Q: What is the target?

A: A Trm112p-like protein from Eutetramitia, possibly just one domain of it. The binder is a nanobody. All structures and effects on binding here are model predictions, with no experiment behind them.

Q: The target sequence is MRLLVHNMMCCLKCESFPLKIEATEVENEEQDENKEFILNVLQRIDYDALKSAASNLSIEGLPESLPENVGENEAAMKSLHKLLLELQVRNGELVCTNPSCGRRYPIKDRIPNMVLRDDEVSELKK
The starting nanobody, numbered sequentially along its chain, is QVQLVESGGGLVQAGGSLRLSCAASGFTSSKHFFYWYRQAPGKEREWVAAIFVIFGLKEYADSVKGRFTISRDNAKNTVYLQMNSLKPEDTAVYYCYVLTRGQYWGQGTQVTVSA

The two are predicted to dock like this:
Amino acid sequence: MRLLVHNMMCCLKCESFPLKIEATEVENEEQDENKEFILNVLQRIDYDALKSAASNLSIEGLPESLPENVGENEAAMKSLHKLLLELQVRNGELVCTNPSCGRRYPIKDRIPNMVLRDDEVSELKK
Amino acid sequence: QVQLVESGGGLVQAGGSLRLSCAASGFTSSKHFFYWYRQAPGKEREWVAAIFVIFGLKEYADSVKGRFTISRDNAKNTVYLQMNSLKPEDTAVYYCYVLTRGQYWGQGTQVTVSA
Repeated sequence: MRLLVHNMMCCLKCESFPLKIEATEVENEEQDENKEFILNVLQRIDYDALKSAASNLSIEGLPESLPENVGENEAAMKSLHKLLLELQVRNGELVCTNPSCGRRYPIKDRIPNMVLRDDEVSELKK
Repeated sequence: QVQLVESGGGLVQAGGSLRLSCAASGFTSSKHFFYWYRQAPGKEREWVAAIFVIFGLKEYADSVKGRFTISRDNAKNTVYLQMNSLKPEDTAVYYCYVLTRGQYWGQGTQVTVSA
């Protein structure tokens, strides 16, 4: 699972966002630098959710907020490159942080499984 | 209603090419993540390629990297898989899959690569 995918997902049961990442296997695929892509992506994501994901994965180096000149911060750009371009959560779980929900979604072979069982579908208002 | 319809499967000789299409309908947003999976007889479904439409990011399984290309027509909400240098081990049912707030699978299209 890419953290970009995580940034667009909410709990299917209660719509809580973001989901907590409990990774059992993380991999990194080396990628060429792409500063333009990173800066473009940062305009389109929830940065607080990205920081939450980085914390769940014990990855440091993200600034508390995104300054307009973040592209000039080499340490931040290196951390963003790793998080956005190189990192994959191969196996683990996504966990709803709503105390009254607590639903878990497995991540298998880089793909989060968001399938509801038939009895779970009947619990939804739709 | 979300629907995914795959097409372009068939029989091809080893070293040949096929282009698969996945037409998506029932979406109101372009923020979808498109995947291609395949399943050979008696095997588990395996990931092949992905495109993250909003970011223009493309990814491939090691077994197909350099041979397969995923692309999207932004106007038609259609995703393509160009499969070149096909091998007998690429023989499978190919599925389109969309991940957004829910999960949606297509019906699959058969690809058969003869030796």
Where is the site?

A: It spans the target's helical residues Leu4, Val5, Met8, Phe37 and Arg44, and a loop running through Ile111, Pro112 and Met114. Charged target residues such as Arg2 and Arg110 also lie there.

Q: What does the first step, L57Y/E59K in the nanobody's CDR2, do?

A: Leu57 rests against target Phe37, and Glu59 forms a salt bridge with target Arg2. The pair comes out behind in the prediction, so the start remains the working design. No reliable pose emerges. Lysine may repel Arg2, though the bulkier tyrosine could also contribute.

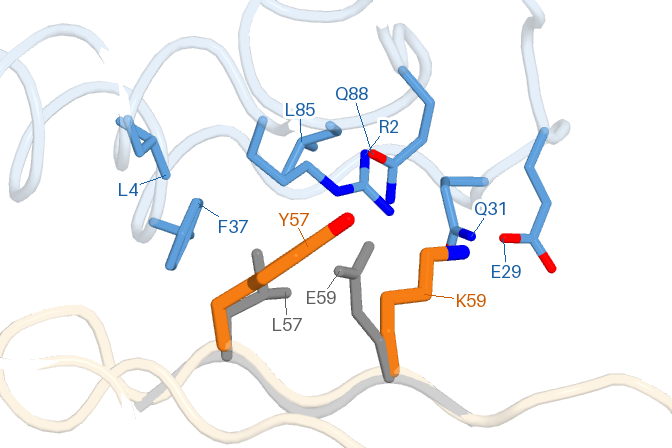
L57Y/E59K on the earlier pose near Arg2 and Phe37, with old side chains gray, new ones orange and target residues blue. Throughout, dashed lines are the polar contacts of just the one model drawn; the text goes by what most predictions agree on, which may be fewer bonds.

Q: What about I54E/L99V?

A: Ile54 in CDR2 hydrogen-bonds through its backbone to target Arg44, and Leu99 in CDR3 touches target Met9. This step comes out ahead in the prediction, and both mutations are kept. The nanobody shifts, bringing Glu54 against target Met8 and Val99 against target Leu12. Contacts change across the interface, so the benefit may lie in the new seating.

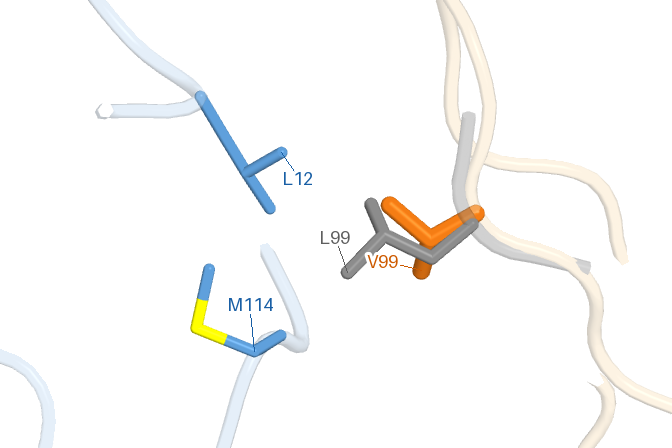
L99V beside target Leu12 and Met114, with the old binder overlaid on the new pose.

Q: How does Y35R/V99I fare?

A: Tyr35 in CDR1 grazes target Ile111, Pro112 and Met114, while Val99 meets target Leu12. The prediction puts the variant behind. Arg35 hydrogen-bonds to the backbone of target Pro112 and Ile99 adds target Met114, but binder Glu59 loses a salt bridge to target Arg110. A positive charge may suit this nonpolar loop poorly.

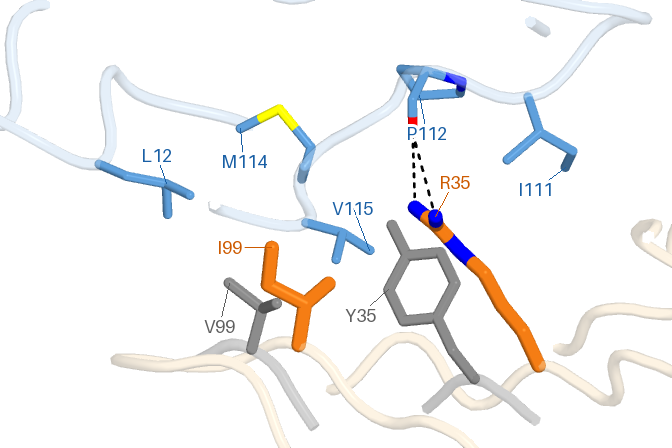
Y35R/V99I near target Leu12, Ile111, Pro112 and Met114.

Q: And F55P/R101W?

A: Phe55 in CDR2 nestles among target Leu4, Met8, Val41 and Arg44; Arg101 in CDR3 has no consistent partner. Together the mutations come out behind. The pose moves, Pro55 reaches only target Phe37, and Trp101 merely brushes the surface. Proline probably cannot fill the space that the aromatic ring occupies.

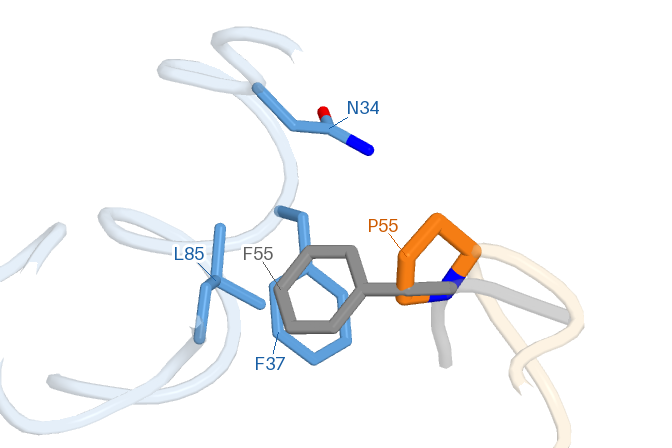
F55P near target Phe37 and Leu85, with the old binder overlaid on the new pose.

Q: What happens with E54L/L57M?

A: Glu54 lies against target Met8, and Leu57 against target Arg2 and Leu4. This pair lands behind the working design. Met57 keeps both partners, but Leu54 only skims target Arg44. The shifted pose also costs binder Glu59 its bonds to target Gln88 and Arg110, which may explain the drop.

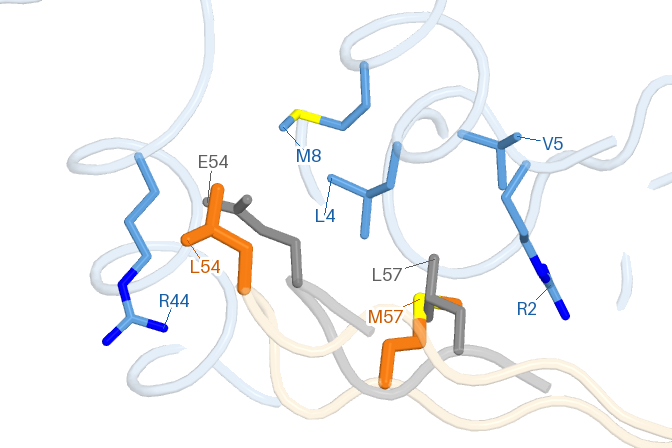
E54L/L57M near target Arg2, Leu4, Met8 and Arg44.

Q: What does Y35F/V99W bring?

A: Tyr35 lightly touches the target's Ile111 loop, and Val99 sits on target Leu12. The prediction comes out about level, and neither mutation is kept. Phe35 meets target Met114, while Trp99 spreads over target Met9, Cys10, Leu12 and Met114. There seems to be room for a large ring, but the extra contact brings no clear gain.

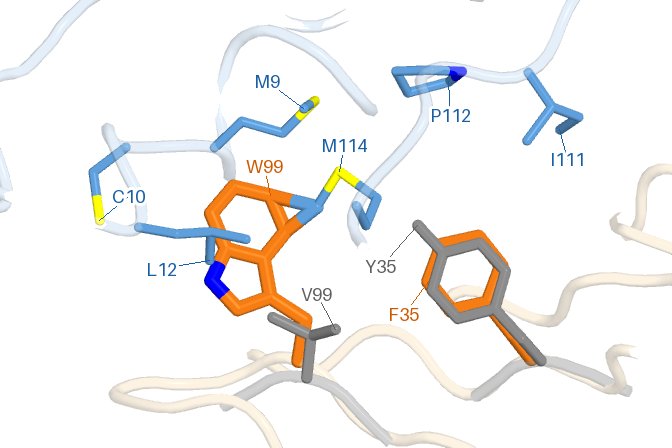
Y35F/V99W near target Met9, Cys10, Leu12 and Met114.

Q: And Y35F/E54A/Y97Q?

A: Tyr35 grazes that same loop, and Glu54 touches target Met8. Tyr97 in CDR3 lies on target Val115 and hydrogen-bonds to the backbone of target Met114. The trio comes out behind. In a shifted pose, Phe35 meets target Val5 and Ala54 meets target Arg44, while Gln97 has no lasting contact. Losing the tyrosine's hold on the loop is a plausible cause.

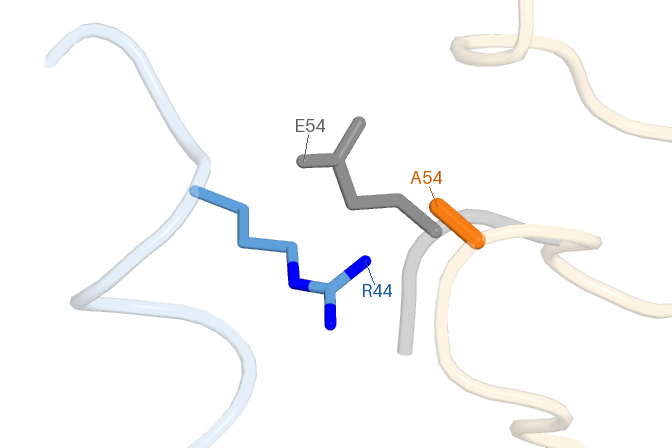
E54A beside target Arg44, with the old binder overlaid on the new pose.

Q: How does Y35R/E59K/R101H turn out?

A: Tyr35 makes only glancing contact and Arg101 nothing steady. Glu59 bridges target Arg2 and Arg110, hydrogen-bonds to target Gln88 and touches target Ile111. The variant falls far behind in the prediction, with no dependable pose. Lysine between two arginines is the likeliest culprit, although the mutations are not separated.

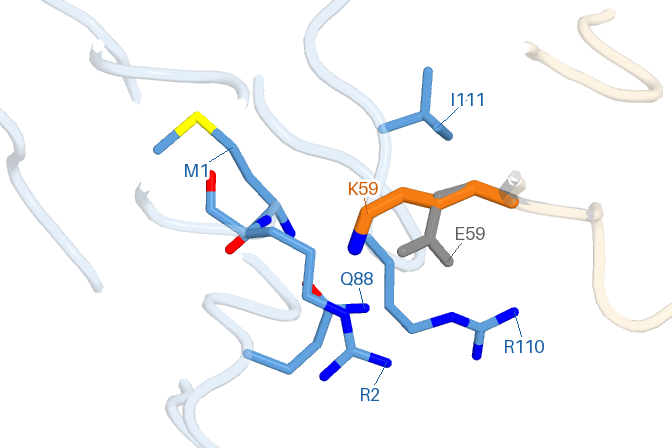
E59K on the earlier pose, near target Arg2, Gln88 and Arg110.

Q: What of F33I/E59W?

A: Phe33 in CDR1 covers target Met8 and Met9, and Glu59 holds its two salt bridges. These mutations come out behind. The nanobody moves, leaving Ile33 on target Val5 and Trp59 on target Arg2. Tryptophan can lie against an arginine but cannot balance its charge, which probably matters here.

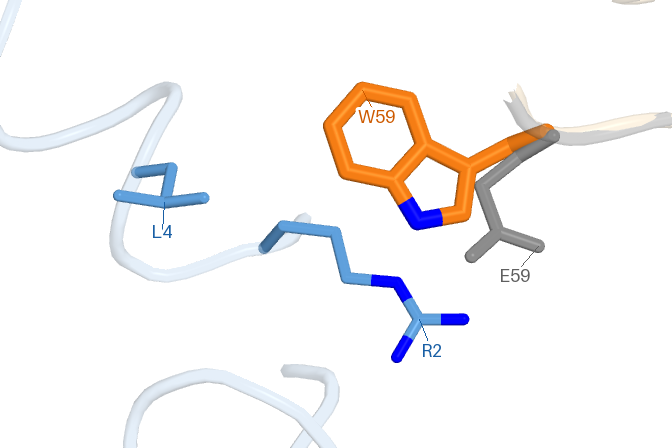
E59W near target Arg2 and Leu4, with the old binder overlaid on the new pose.

Q: Where does F52L/L57M land?

A: Phe52 in CDR2 touches target Val5, Met8 and Ile111, and Leu57 touches target Arg2 and Leu4. The model places the pair behind. Leu52 reaches only target Leu4 and Val5, and Met57 keeps just Arg2. The ring at 52 may be needed to span the target's helix and loop.

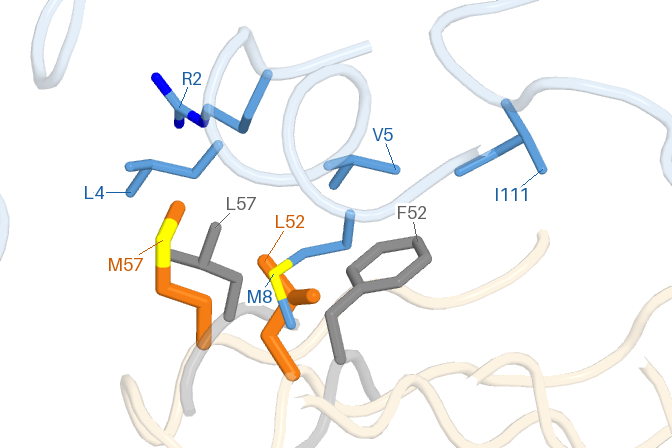
F52L/L57M near target Leu4, Val5, Met8 and Ile111.

Q: What about F34V/K58P?

A: Neither Phe34 in CDR1 nor Lys58 in CDR2 has a steady target contact. The step comes out ahead and becomes the working design. Val34 still has no partner, and Pro58 just brushes target Arg2. However, binder Phe33 trades target Met8 and Met9 for Pro112, whose backbone now bonds to binder Tyr35, and binder Arg101 reaches target Glu15. The effect is probably indirect, through loop shape.

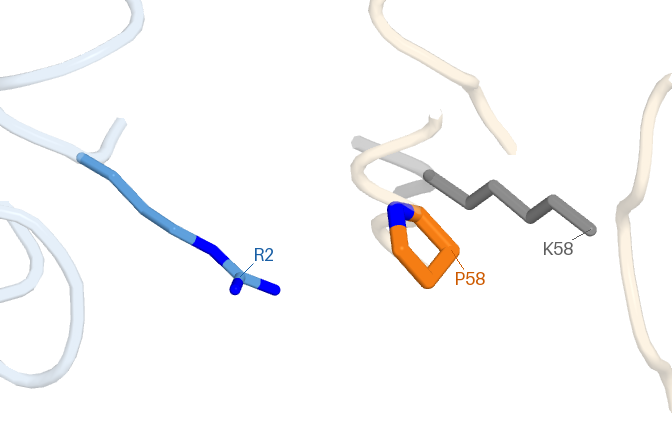
K58P beside target Arg2.

Q: And F33H/V53G/L57I?

A: Phe33 now touches target Val5 and Pro112, Val53 in CDR2 has no regular partner, and Leu57 meets target Leu4 and Leu85. The prediction puts this trio ahead, and all three carry forward. His33 rests on target Met8 and hydrogen-bonds to its backbone, which phenylalanine's ring cannot do. Gly53 grazes Met8, and Ile57 fits against target Leu4, Val5 and Phe37. The new bond and the branched side chain's fit may both help.

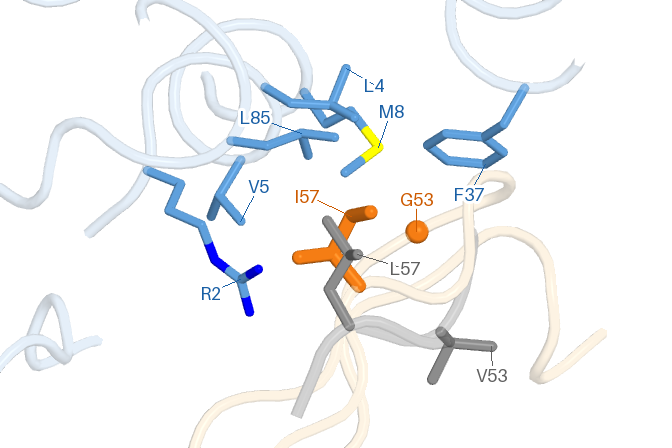
V53G/L57I near target Leu4, Val5, Met8 and Phe37.

Q: What does Y35F/F55D do?

A: Tyr35 now lies on target Met114, and Phe55 sits among target Leu4, Met8, Val41, Arg44 and Ile45. The variant comes out far behind, and no convincing pose is found. Y35F was part of a level result earlier, so suspicion falls on aspartate, which would put a charge in a largely hydrophobic patch.

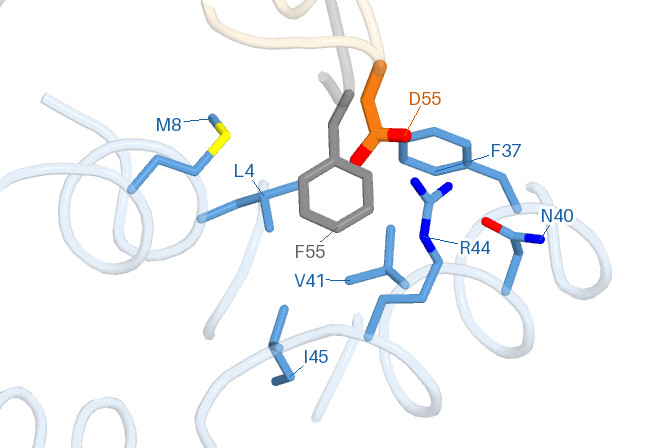
F55D on the earlier pose, near target Leu4, Met8, Val41, Arg44 and Ile45.

Q: How about Y97D/Q103R in CDR3?

A: Tyr97 covers target Met114 and Val115, bonding to the former's backbone. Gln103 touches target Leu116 and bonds to its backbone. This pair ends up behind in the prediction. Asp97 loses steady contact, and Arg103 only leans on target Val115. Both backbone hydrogen bonds disappear, likely loosening the hold on this loop.

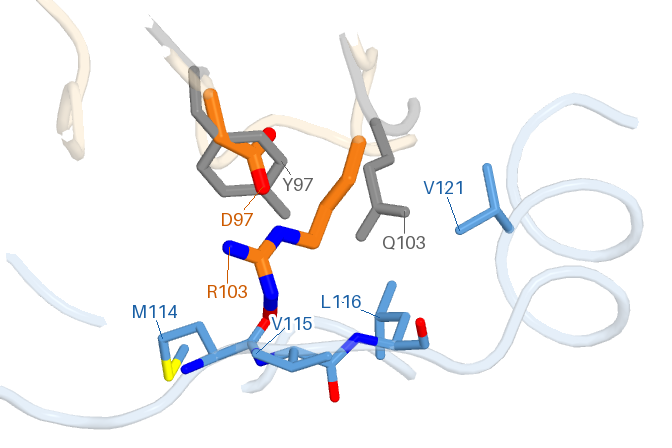
Y97D/Q103R near target Met114, Val115 and Leu116.

Q: And A50P/G56N in CDR2?

A: Ala50 barely reaches target Ile111, and Gly56 has no steady partner. The step comes out ahead, so both mutations join the working design. Pro50 settles against Ile111, while Asn56 stays uninvolved. Binder Tyr35 regains its bond to target Pro112, binder Phe52 also reaches Pro112, and binder Phe55 adds target Phe37. Proline's ring may fill a small gap, though its share is not isolated.

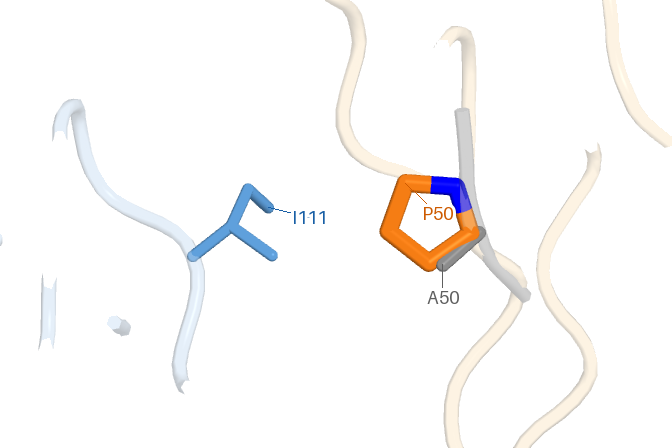
A50P beside target Ile111.

Q: What happens with Y35I/E59D/Y97R?

A: Tyr35 touches target Ile111 and bonds to Pro112. Glu59 links target Arg2, Arg110 and Gln88, and Tyr97 holds target Met114 and Val115. The prediction leaves this variant behind. Ile35 loses steady contact, and Asp59 retains only the Arg110 bridge, probably being too short to reach both arginines. Arg97 preserves much of the tyrosine's contact.

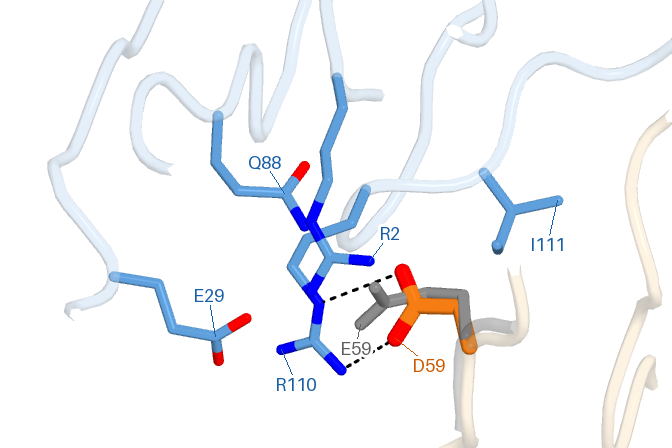
E59D near target Arg2, Gln88 and Arg110.

Q: Which design is best overall?

A: The one carrying F33H/F34V/A50P/V53G/I54E/G56N/L57I/K58P/L99V. It comes out far ahead of the start in the prediction, with a confidently modelled interface.
Its sequence is QVQLVESGGGLVQAGGSLRLSCAASGFTSSKHHVYWYRQAPGKEREWVAPIFGEFNIPEYADSVKGRFTISRDNAKNTVYLQMNSLKPEDTAVYYCYVVTRGQYWGQGTQVTVSA

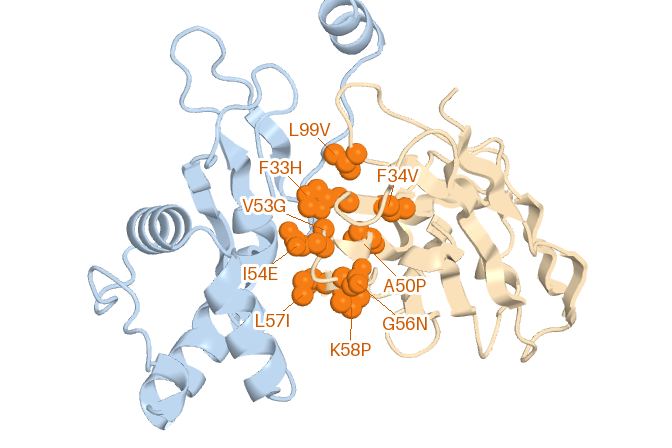
The final complex, with the target pale blue, the binder pale orange and side chains that differ from the start as orange spheres.

Q: What does this target want from a binder?

A: The predictions favor hydrophobic side chains against the target's helices: binder Phe55 among Leu4, Met8, Phe37, Val41 and Ile45, with Ile57 alongside. Binder Phe52 spans target Val5 and the Ile111 loop, where Pro50 also rests.

They favor acids facing the target's arginines. Binder Glu59 reaches both Arg2 and Arg110, and Glu54 pairs with Arg44 in the final model. They also favor side chains that hydrogen-bond to the target's backbone: binder His33 to Met8, Tyr35 to Pro112, Tyr97 to Met114 and Gln103 to Leu116. A compact valine suffices at binder position 99.

The changes to avoid, on these predictions, are a positive, bulky or shorter residue at binder position 59, proline or an acid at 55, and loss of the rings at 52 and 97. Since the mutations always come in groups, each single-position preference remains an inference.